Reading a minibinder interface on a Holdemania DUF6751 protein

The binder covers a patch of beta strands and neighbouring loops on a DUF6751 family protein from Holdemania, a surface that mixes aromatic, aliphatic and charged side chains. The 66-residue minibinder meets it with its second and third helices. All structures and binding effects here are inferred by computation, not observed.

Target sequence, possibly a single domain of the protein: MFPHTITVYRHQDDDSYSRTVIHGVYWYGSRSRTKSNKGVDQDAAVTVIIPFLDADVQPGDLIVKSEWKTVRSKAELEDVKEWITAESVSEHDVGSELDGITVKGS

Starting binder sequence: SEEEEKRELIRQINDVYNELKRRGLVSPSVQKLYDHFREKVRNGEADADDLLFVLVRLRDVLEAAQ

Structure prediction before any mutation:
């Protein structure tokens, strides 16, 4: 059920990006939807479900749907087919073995 | 629409939970997750991402038992 791997990049004070690979997540949706020029906005949205609480993801992180290489800038992701900027991170912590994290981004 | 997506997710969560119950697979962890889901829906606090989380987790429990 959790077949996907993601790479999380976080901008650092020295303008570098840290890189963390997280295995065993679920990626739902696609960033590839395009806004209409007719004034009807329908933003593409992705949801990433992480089935554990000890993953370090926060708003602003760049997330690639795969194990991806070290990058030095956001521009290096322009050729990646499936990536997002994390916009929200929600913990589902009810004291259960099924607790986890939902990340939403676009 | 988001409301239509939420209604479908709720239906699927209930179906999976009922199947787990029929098979005797409602552990304390499953029950906590389901009860929390029901409370959020009742209070109008569940968004589609919360519902997708619950559905994916419950389906994983069902698949692991098969």
């Amino acid at each position: 059920m959790f077949p996907h791997t993601i790479t999380v990049y976080r901008h650092q004070d020295d303008d570098s990006y840290s890189r963390t690979v997280i295995h065993g997540v679920y990626w739902y949706g696609s960033r590839s939807r395009t806004k209409s020029n007719k004034g009807v906005d329908q933003d593409a949205a992705v949801t990433v479900i992480i089935p554990f609480l000890d993953a370090d993801v926060q708003p602003g992180d760049l997330i690639v749907k795969s194990e991806w290489k070290t990058v030095r800038s956001k521009a290096e992701l322009e050729d990646v087919k499936e990536w997002i900027t994390a916009e929200s991170v929600s913990e589902h912590d009810v004291g259960s073995e099924l607790d986890g994290i939902t990340v939403k981004g676009s | 629409s988001e409301e239509e997506e939420k209604r479908e997710l709720i239906r699927q969560i209930n179906d999976v939970y009922n199947e787990l119950k029929r098979r005797g697979l409602v552990s304390p962890s499953v029950q906590k997750l389901y009860d929390h889901f029901r409370e959020k829906v009742r209070n109008g606090e569940a968004d589609a991402d919360d519902l997708l989380f619950v559905l994916v987790r419950l389906r994983d429990v069902l698949e692991a038992a098969q």

Every swap is made in the binder. Each trial is built on and compared with the current lead, which at first is the starting design.

Trial 1. Q: Binder S29 rests against target L98, and binder F53 sits among target I49, H92, D99 and G100. What does S29->E + F53->R do? A: The pair is predicted to be very harmful. No reliable bound arrangement emerges, so new contacts cannot be read. Trading an aromatic ring for a charge beside target I49 plausibly costs packing, though either swap could be responsible.

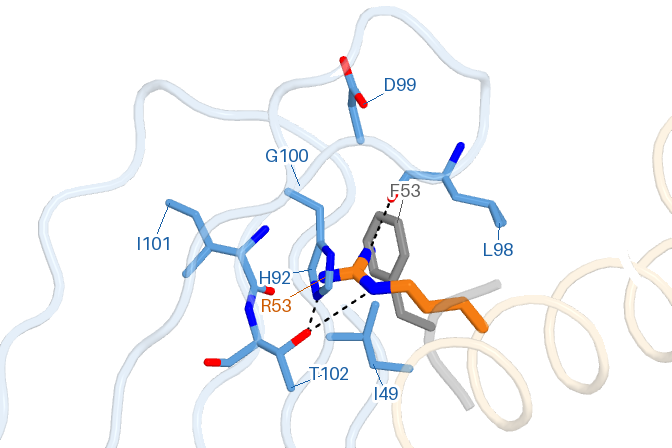
F53->R beside target I49, H92, D99 and G100, with the old side chain gray, the new one orange and target residues blue. Dashes in these pictures mark polar contacts in a single prediction; a bond that most other predictions lack is treated as absent in the text.

Trial 2. Q: Binder K32 touches target V94 and hydrogen bonds to the backbone of target G95, while binder V61 contacts target L98. How does K32->E + V61->E fare? A: It is predicted to be harmful, and the binder's placement becomes uncertain. Glutamate cannot donate lysine's hydrogen bond and is a poor partner for leucine. Added negative charge near an acidic target loop may also hurt.

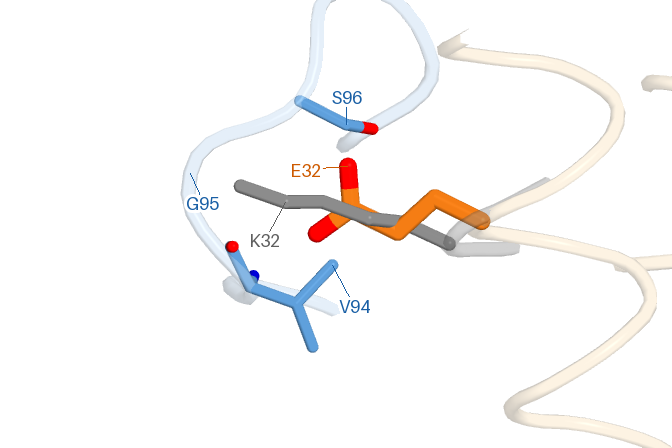
K32->E near target V94, G95 and S96.

Trial 3. Q: Binder F37 has no lasting contact with the target, and binder D50 lies against target H92. What follows from F37->Y + D50->F? A: Together they are predicted to be helpful, and this design becomes the current lead. Y37 remains off the interface, while F50 keeps the contact with target H92. A ring probably covers histidine better than a small carboxylate does, but the effects of the two swaps are not separated.

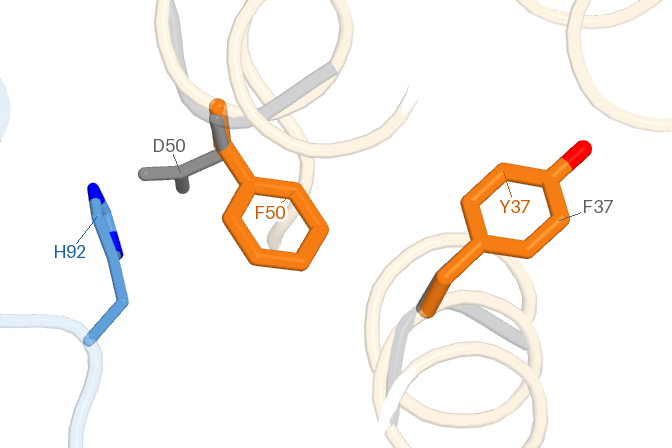
D50->F and F37->Y, shown with target H92.

Trial 4. Q: In the current lead, binder K32 touches target V94 and bonds to its backbone. Binder F53 contacts target I49, H92, D99 and G100. What about K32->R + F53->M? A: This combination is predicted to be strongly harmful, leaving no dependable model of the complex. Arginine preserves the charge and methionine the hydrophobicity, so the trouble may lie in shape, with a flexible chain standing in for a flat ring.

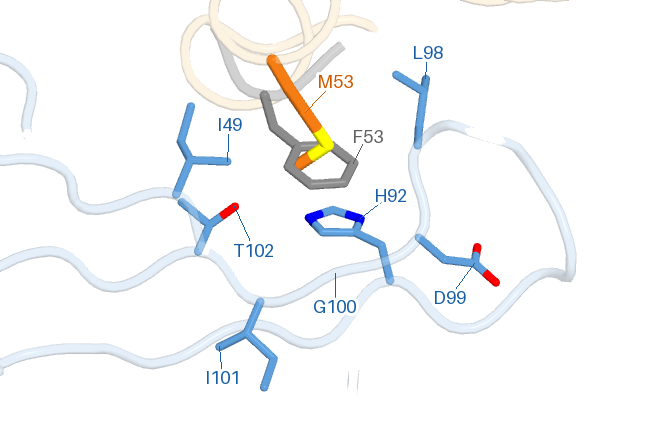
F53->M among target I49, H92, D99 and G100.

Trial 5. Q: Binder R57 lies against target F2, P51 and L98 and hydrogen bonds to the backbone of target E97 and L98. With binder F53 in its site by target I49 and H92, what does F53->M + R57->Y bring? A: A large harmful effect is predicted. The binder finds no convincing position. Tyrosine cannot reproduce arginine's spread of hydrogen bond donors, although the loss of the F53 ring might be enough by itself.

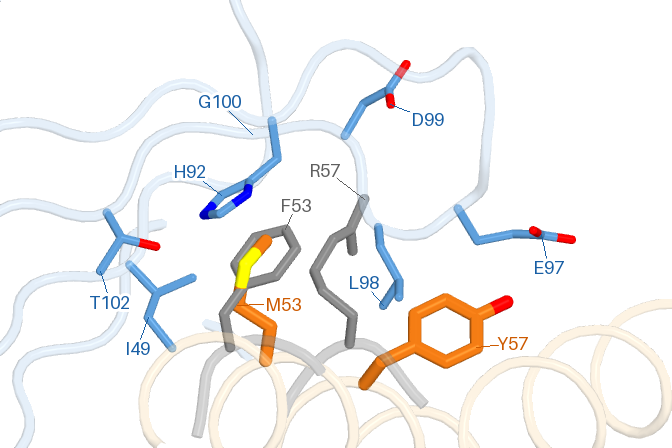
F53->M and R57->Y near target I49, H92, E97 and L98.

Trial 6. Q: Binder L52 meets target Y28, T47 and I49, and its neighbour F53 shares target I49. How does L52->K + F53->Q turn out? A: The prediction is severely harmful, with no trustworthy docking. Two adjacent hydrophobic side chains become polar at once, which probably leaves target I49 without suitable cover.

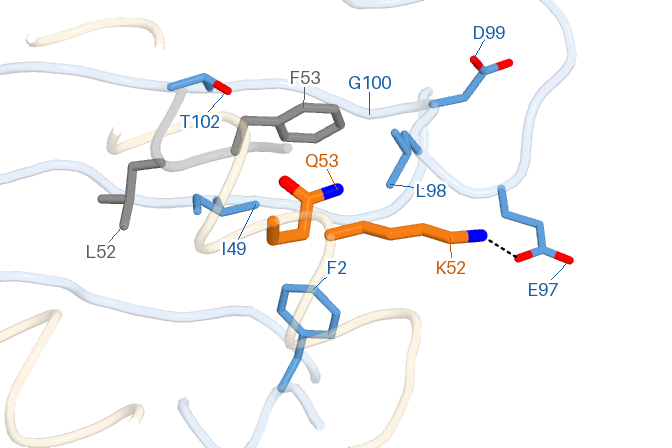
F53->Q and L52->K near target F2, I49, D99 and G100.

Trial 7. Q: Binder Y17, in the first helix, makes no steady target contact. Binder D60 touches target F2 and hydrogen bonds to the backbone of target M1. What is the effect of Y17->F + D60->G? A: It is predicted to be harmless but no gain, so the current lead stays. Neither new residue holds a contact with the target. The aspartate's interactions therefore seem dispensable.

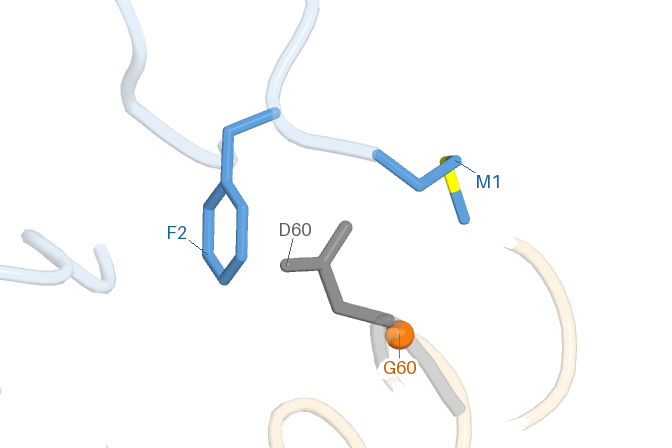
D60->G beside target M1 and F2.

Trial 8. Q: Binder F53 nestles against target I49, H92, D99 and G100. What happens with F53->W alone? A: This single swap is predicted to be very harmful. W53 still reaches target I49, H92 and D99 but loses G100, and binder V61 parts from target L98. The larger ring system probably fits poorly and shifts the helix, suggesting that aromatic character alone is not enough.

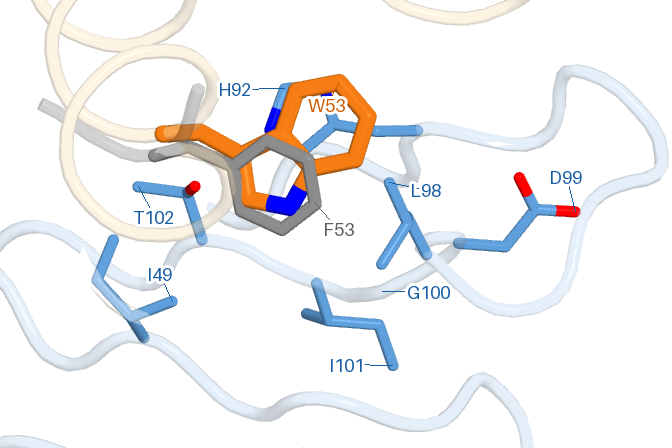
F53->W among target I49, H92, D99 and G100.

Trial 9. Q: Binder K32 contacts target V94 and its backbone, and binder V56 sits against target F2, Y26 and I49. Where does K32->R + V56->I leave the design? A: About level: the pair is predicted to be harmless and is not kept. R32 touches target V94 and bonds to the backbone of target G95, while I56 keeps valine's partners. Both swaps conserve their chemistry. The tolerance of R32 here points to F53->M as the likelier cause in trial 4.

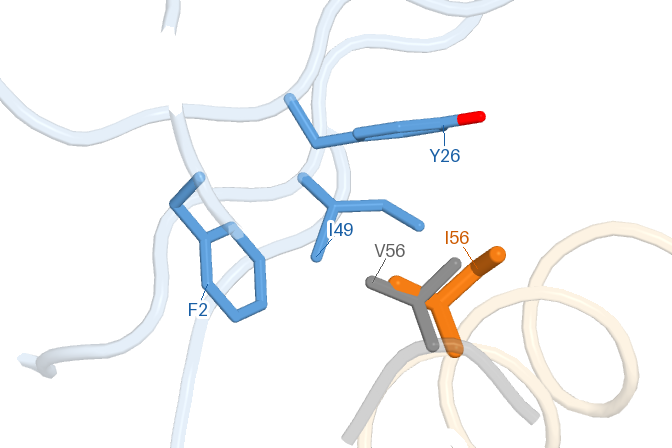
V56->I beside target F2, Y26 and I49.

Trial 10. Q: Binder R57 contacts target F2, P51 and L98 and bonds to the target backbone at E97 and L98. Binder D60 meets target M1 and F2. What comes of R57->L + D60->Q? A: The swaps are predicted to be highly harmful. L57 keeps target F2 and L98 but loses P51 and the hydrogen bonds. Q60 retains the backbone bond to target M1 and touches M1 and F2. Binder K32 and L33 gain contacts along target V94 to S96, while binder L52 loses target I49 and binder V61 loses target L98. Missing arginine's bonds probably lets the binder shift.

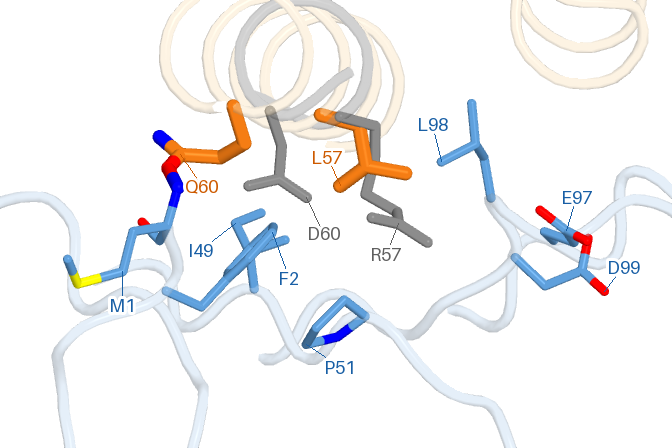
R57->L and D60->Q near target M1, F2, P51, E97 and L98.

Trial 11. Q: Binder H36 leans on target V94, and binder R57 spans target F2, P51 and the backbone of E97 and L98. What does H36->I + R57->D do? A: Here the predicted effect is markedly harmful. I36 still touches target V94, but D57 reaches only target L98. Binder S29 hydrogen bonds to target E97, and binder V61 loses target L98. Aspartate is the likelier cause, being short, unable to donate those backbone bonds, and negative near target E97 and D99.

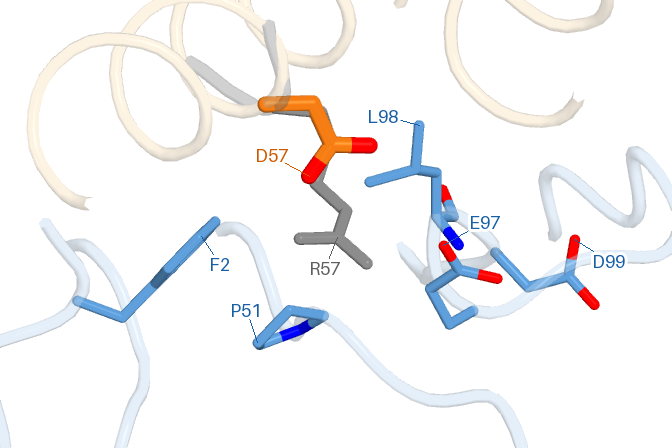
R57->D near target F2, P51, E97, L98 and D99.

Trial 12. Q: Binder S29 touches target L98 and bonds to the backbone of target E97. Binder R57 bonds to the backbone of both and contacts target F2, P51 and L98. How does S29->Q + R57->H compare? A: It is predicted to be very harmful. Q29 touches target S96 instead. H57 keeps arginine's packing partners and the bond to target L98, but neither position now bonds to target E97, and binder V61 loses target L98. A looser hold on this loop is a reasonable explanation, with the blame undivided.

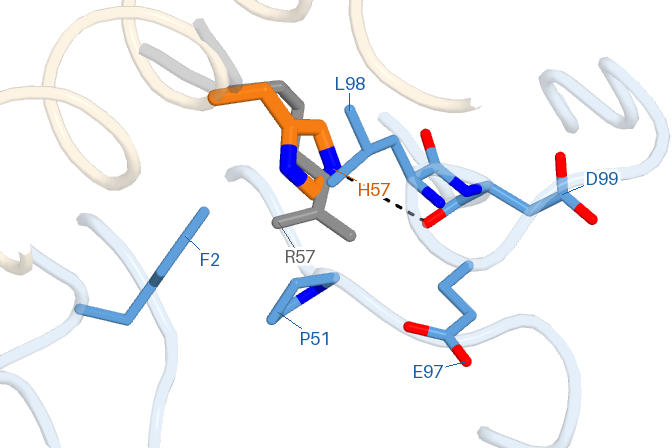
R57->H near target F2, P51, E97 and L98.

Trial 13. Q: Binder L52 lies over target Y28, T47 and I49. What is the result of L52->F? A: The swap is predicted to be helpful and joins the current lead. F52 keeps leucine's partners and adds target Y26. With nothing else changed, the gain belongs to this swap, probably because the broader ring covers more of a tyrosine-lined strand surface.

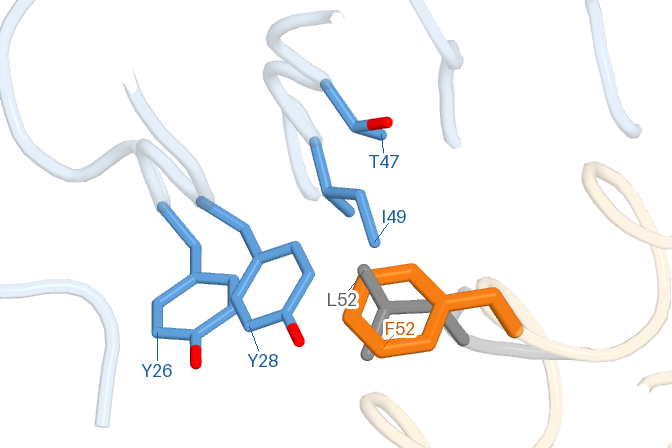
L52->F beside target Y26, Y28, T47 and I49.

Trial 14. Q: Binder D49 forms a salt bridge with target K104, and binder D60 touches target F2 and bonds to the backbone of target M1. What follows from D49->L + D60->E? A: The two are predicted to be harmful. L49 contacts target T102 and K104 but cannot pair with the charge. E60 keeps the backbone bond and touches target M1 and F2. The lost salt bridge is the likelier cost, though the longer acid at position 60 may contribute.

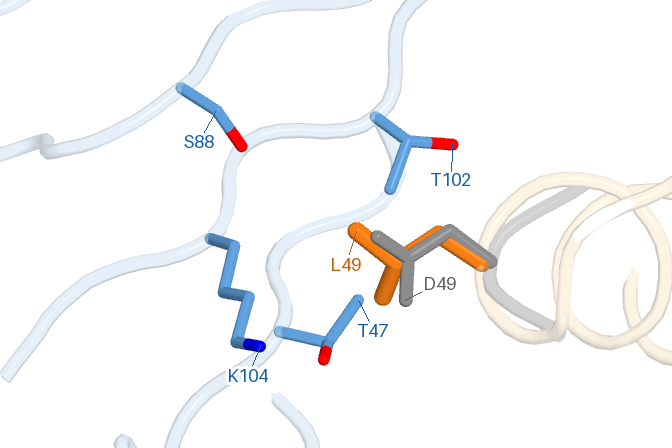
D49->L near target T102 and K104.

Trial 15. Q: Binder F53 occupies the space by target I49, H92, D99 and G100. How does F53->V fare? A: On its own it is predicted to be severely harmful, and no credible binding arrangement remains. Valine is hydrophobic but probably too short to fill the site. Alongside the tryptophan result, this suggests a close match to phenylalanine's size and shape.

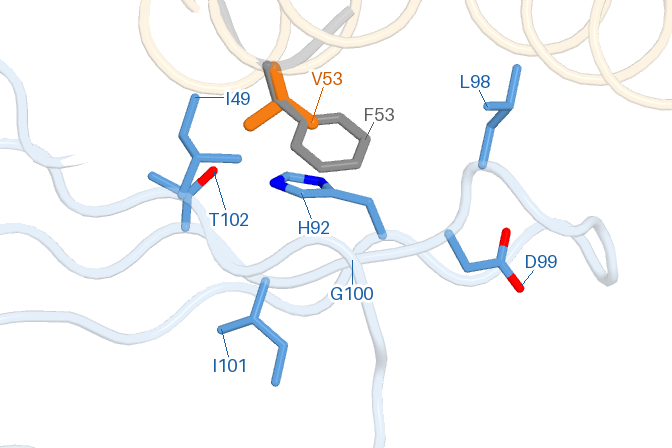
F53->V laid onto the earlier design's pose, near target I49, H92, D99 and G100.

Trial 16. Q: Binder F50 and F53 both touch target H92, and F53 also contacts target I49, D99 and G100. What about F50->V + F53->E? A: The predicted outcome is strongly harmful. The complex is too uncertain to assign contacts. Both rings beside target H92 are gone, and glutamate could bring negative charge near target D99. Since changing F53 alone can do this much damage, little can be concluded about V50.

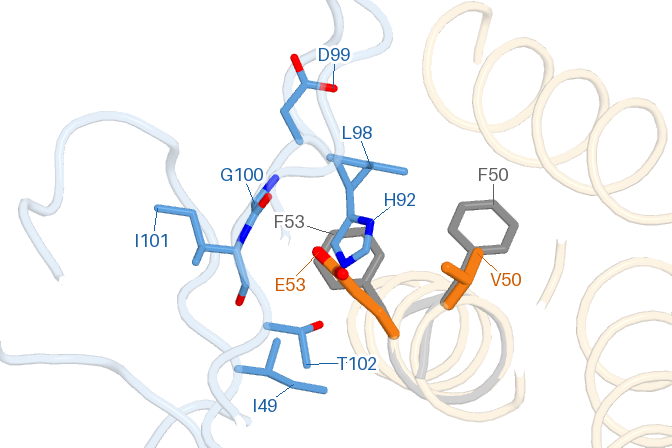
F53->E and F50->V laid onto the earlier design's pose, near target I49, H92 and D99.

Trial 17. Q: Binder H36 contacts target V94, while binder D60 touches target F2 and bonds to the backbone of target M1. What does H36->K + D60->A bring? A: This pair is predicted to be helpful, and both swaps enter the current lead. K36 stays against target V94, and A60 touches target M1 and F2 without the hydrogen bond. Binder L33 gains target V94, while binder K32 loses its bond to that residue's backbone. Alanine favors helices and suits nonpolar neighbours, and the more positive net charge may suit the acidic target loop, but neither swap can claim the gain alone.

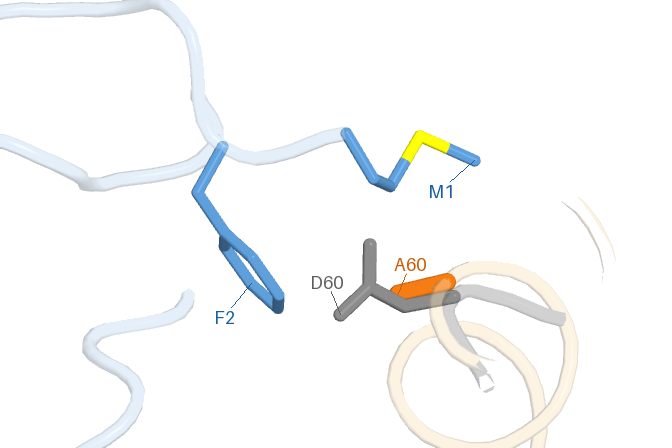
D60->A beside target M1 and F2.

Trial 18. Q: Binder E45 lies in a loop and has no regular contact with the target. What is the effect of E45->S? A: It is predicted to be harmless, with no real change, and is not carried forward. S45 also stays clear of the target, which probably explains why losing the charge matters so little.

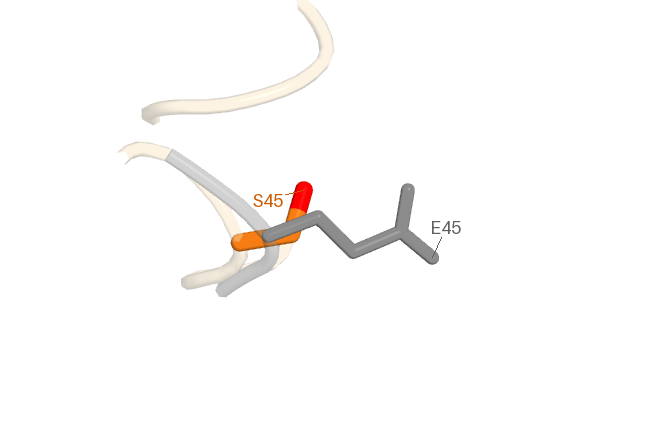
E45->S, with no target residue close enough to be drawn.

Trial 19. Q: Binder I13 belongs to the first helix and has no persistent target contact. How does I13->V turn out? A: The prediction is harmless and essentially neutral, so the current lead stands. V13 is likewise off the interface, and the binder apparently tolerates a slightly smaller branched side chain there.

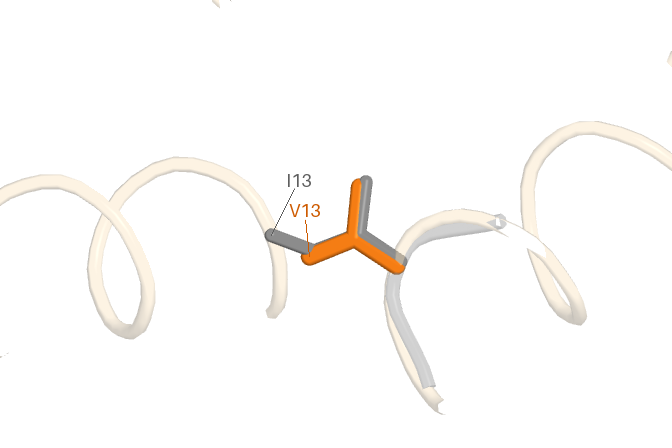
I13->V, with no target residue near enough to appear.

The best design overall is the one from trial 17, carrying H36->K + F37->Y + D50->F + L52->F + D60->A. It is predicted to be a far better binder than the start, and its interface is modelled with confidence.

Final binder sequence: SEEEEKRELIRQINDVYNELKRRGLVSPSVQKLYDKYREKVRNGEADADFLFFVLVRLRAVLEAAQ

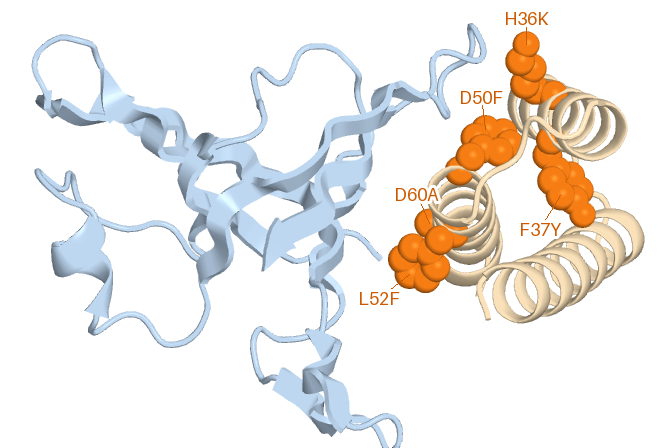
The whole final complex, with the target pale blue, the binder pale orange and side chains that differ from the start as orange spheres.

What does this target want from a binder? The predictions favor a hydrophobic centre on the third helix. Phenylalanine at binder position 53 fits among target I49, H92, D99 and G100, and phenylalanine at 52 covers target Y26, Y28, T47 and I49. Valine or isoleucine serves at binder 56, against target F2, Y26 and I49. Phenylalanine at binder 50, beside target H92, is favored too, though its gain comes in a pair.

Around that centre, the predictions favor arginine at binder 57, which in the final model bonds to the backbone of target E97, L98 and D99, and aspartate at binder 49 opposite target K104. The evidence for both comes from paired swaps. Binder S29, V30, L33 and V61 surround target L98. Lysine or arginine suits binder 32 along the same loop, and the best design sets lysine at 36 against target V94 and alanine at 60 against target M1 and F2.

The predictions argue most strongly against replacing binder F53, whether with something larger, smaller or polar, and against giving up binder R57. They also disfavor losing the salt bridge to target K104 and introducing glutamates together at binder 32 and 61. The swaps tried alone away from the interface, at binder 13 and 45, offer no predicted gain.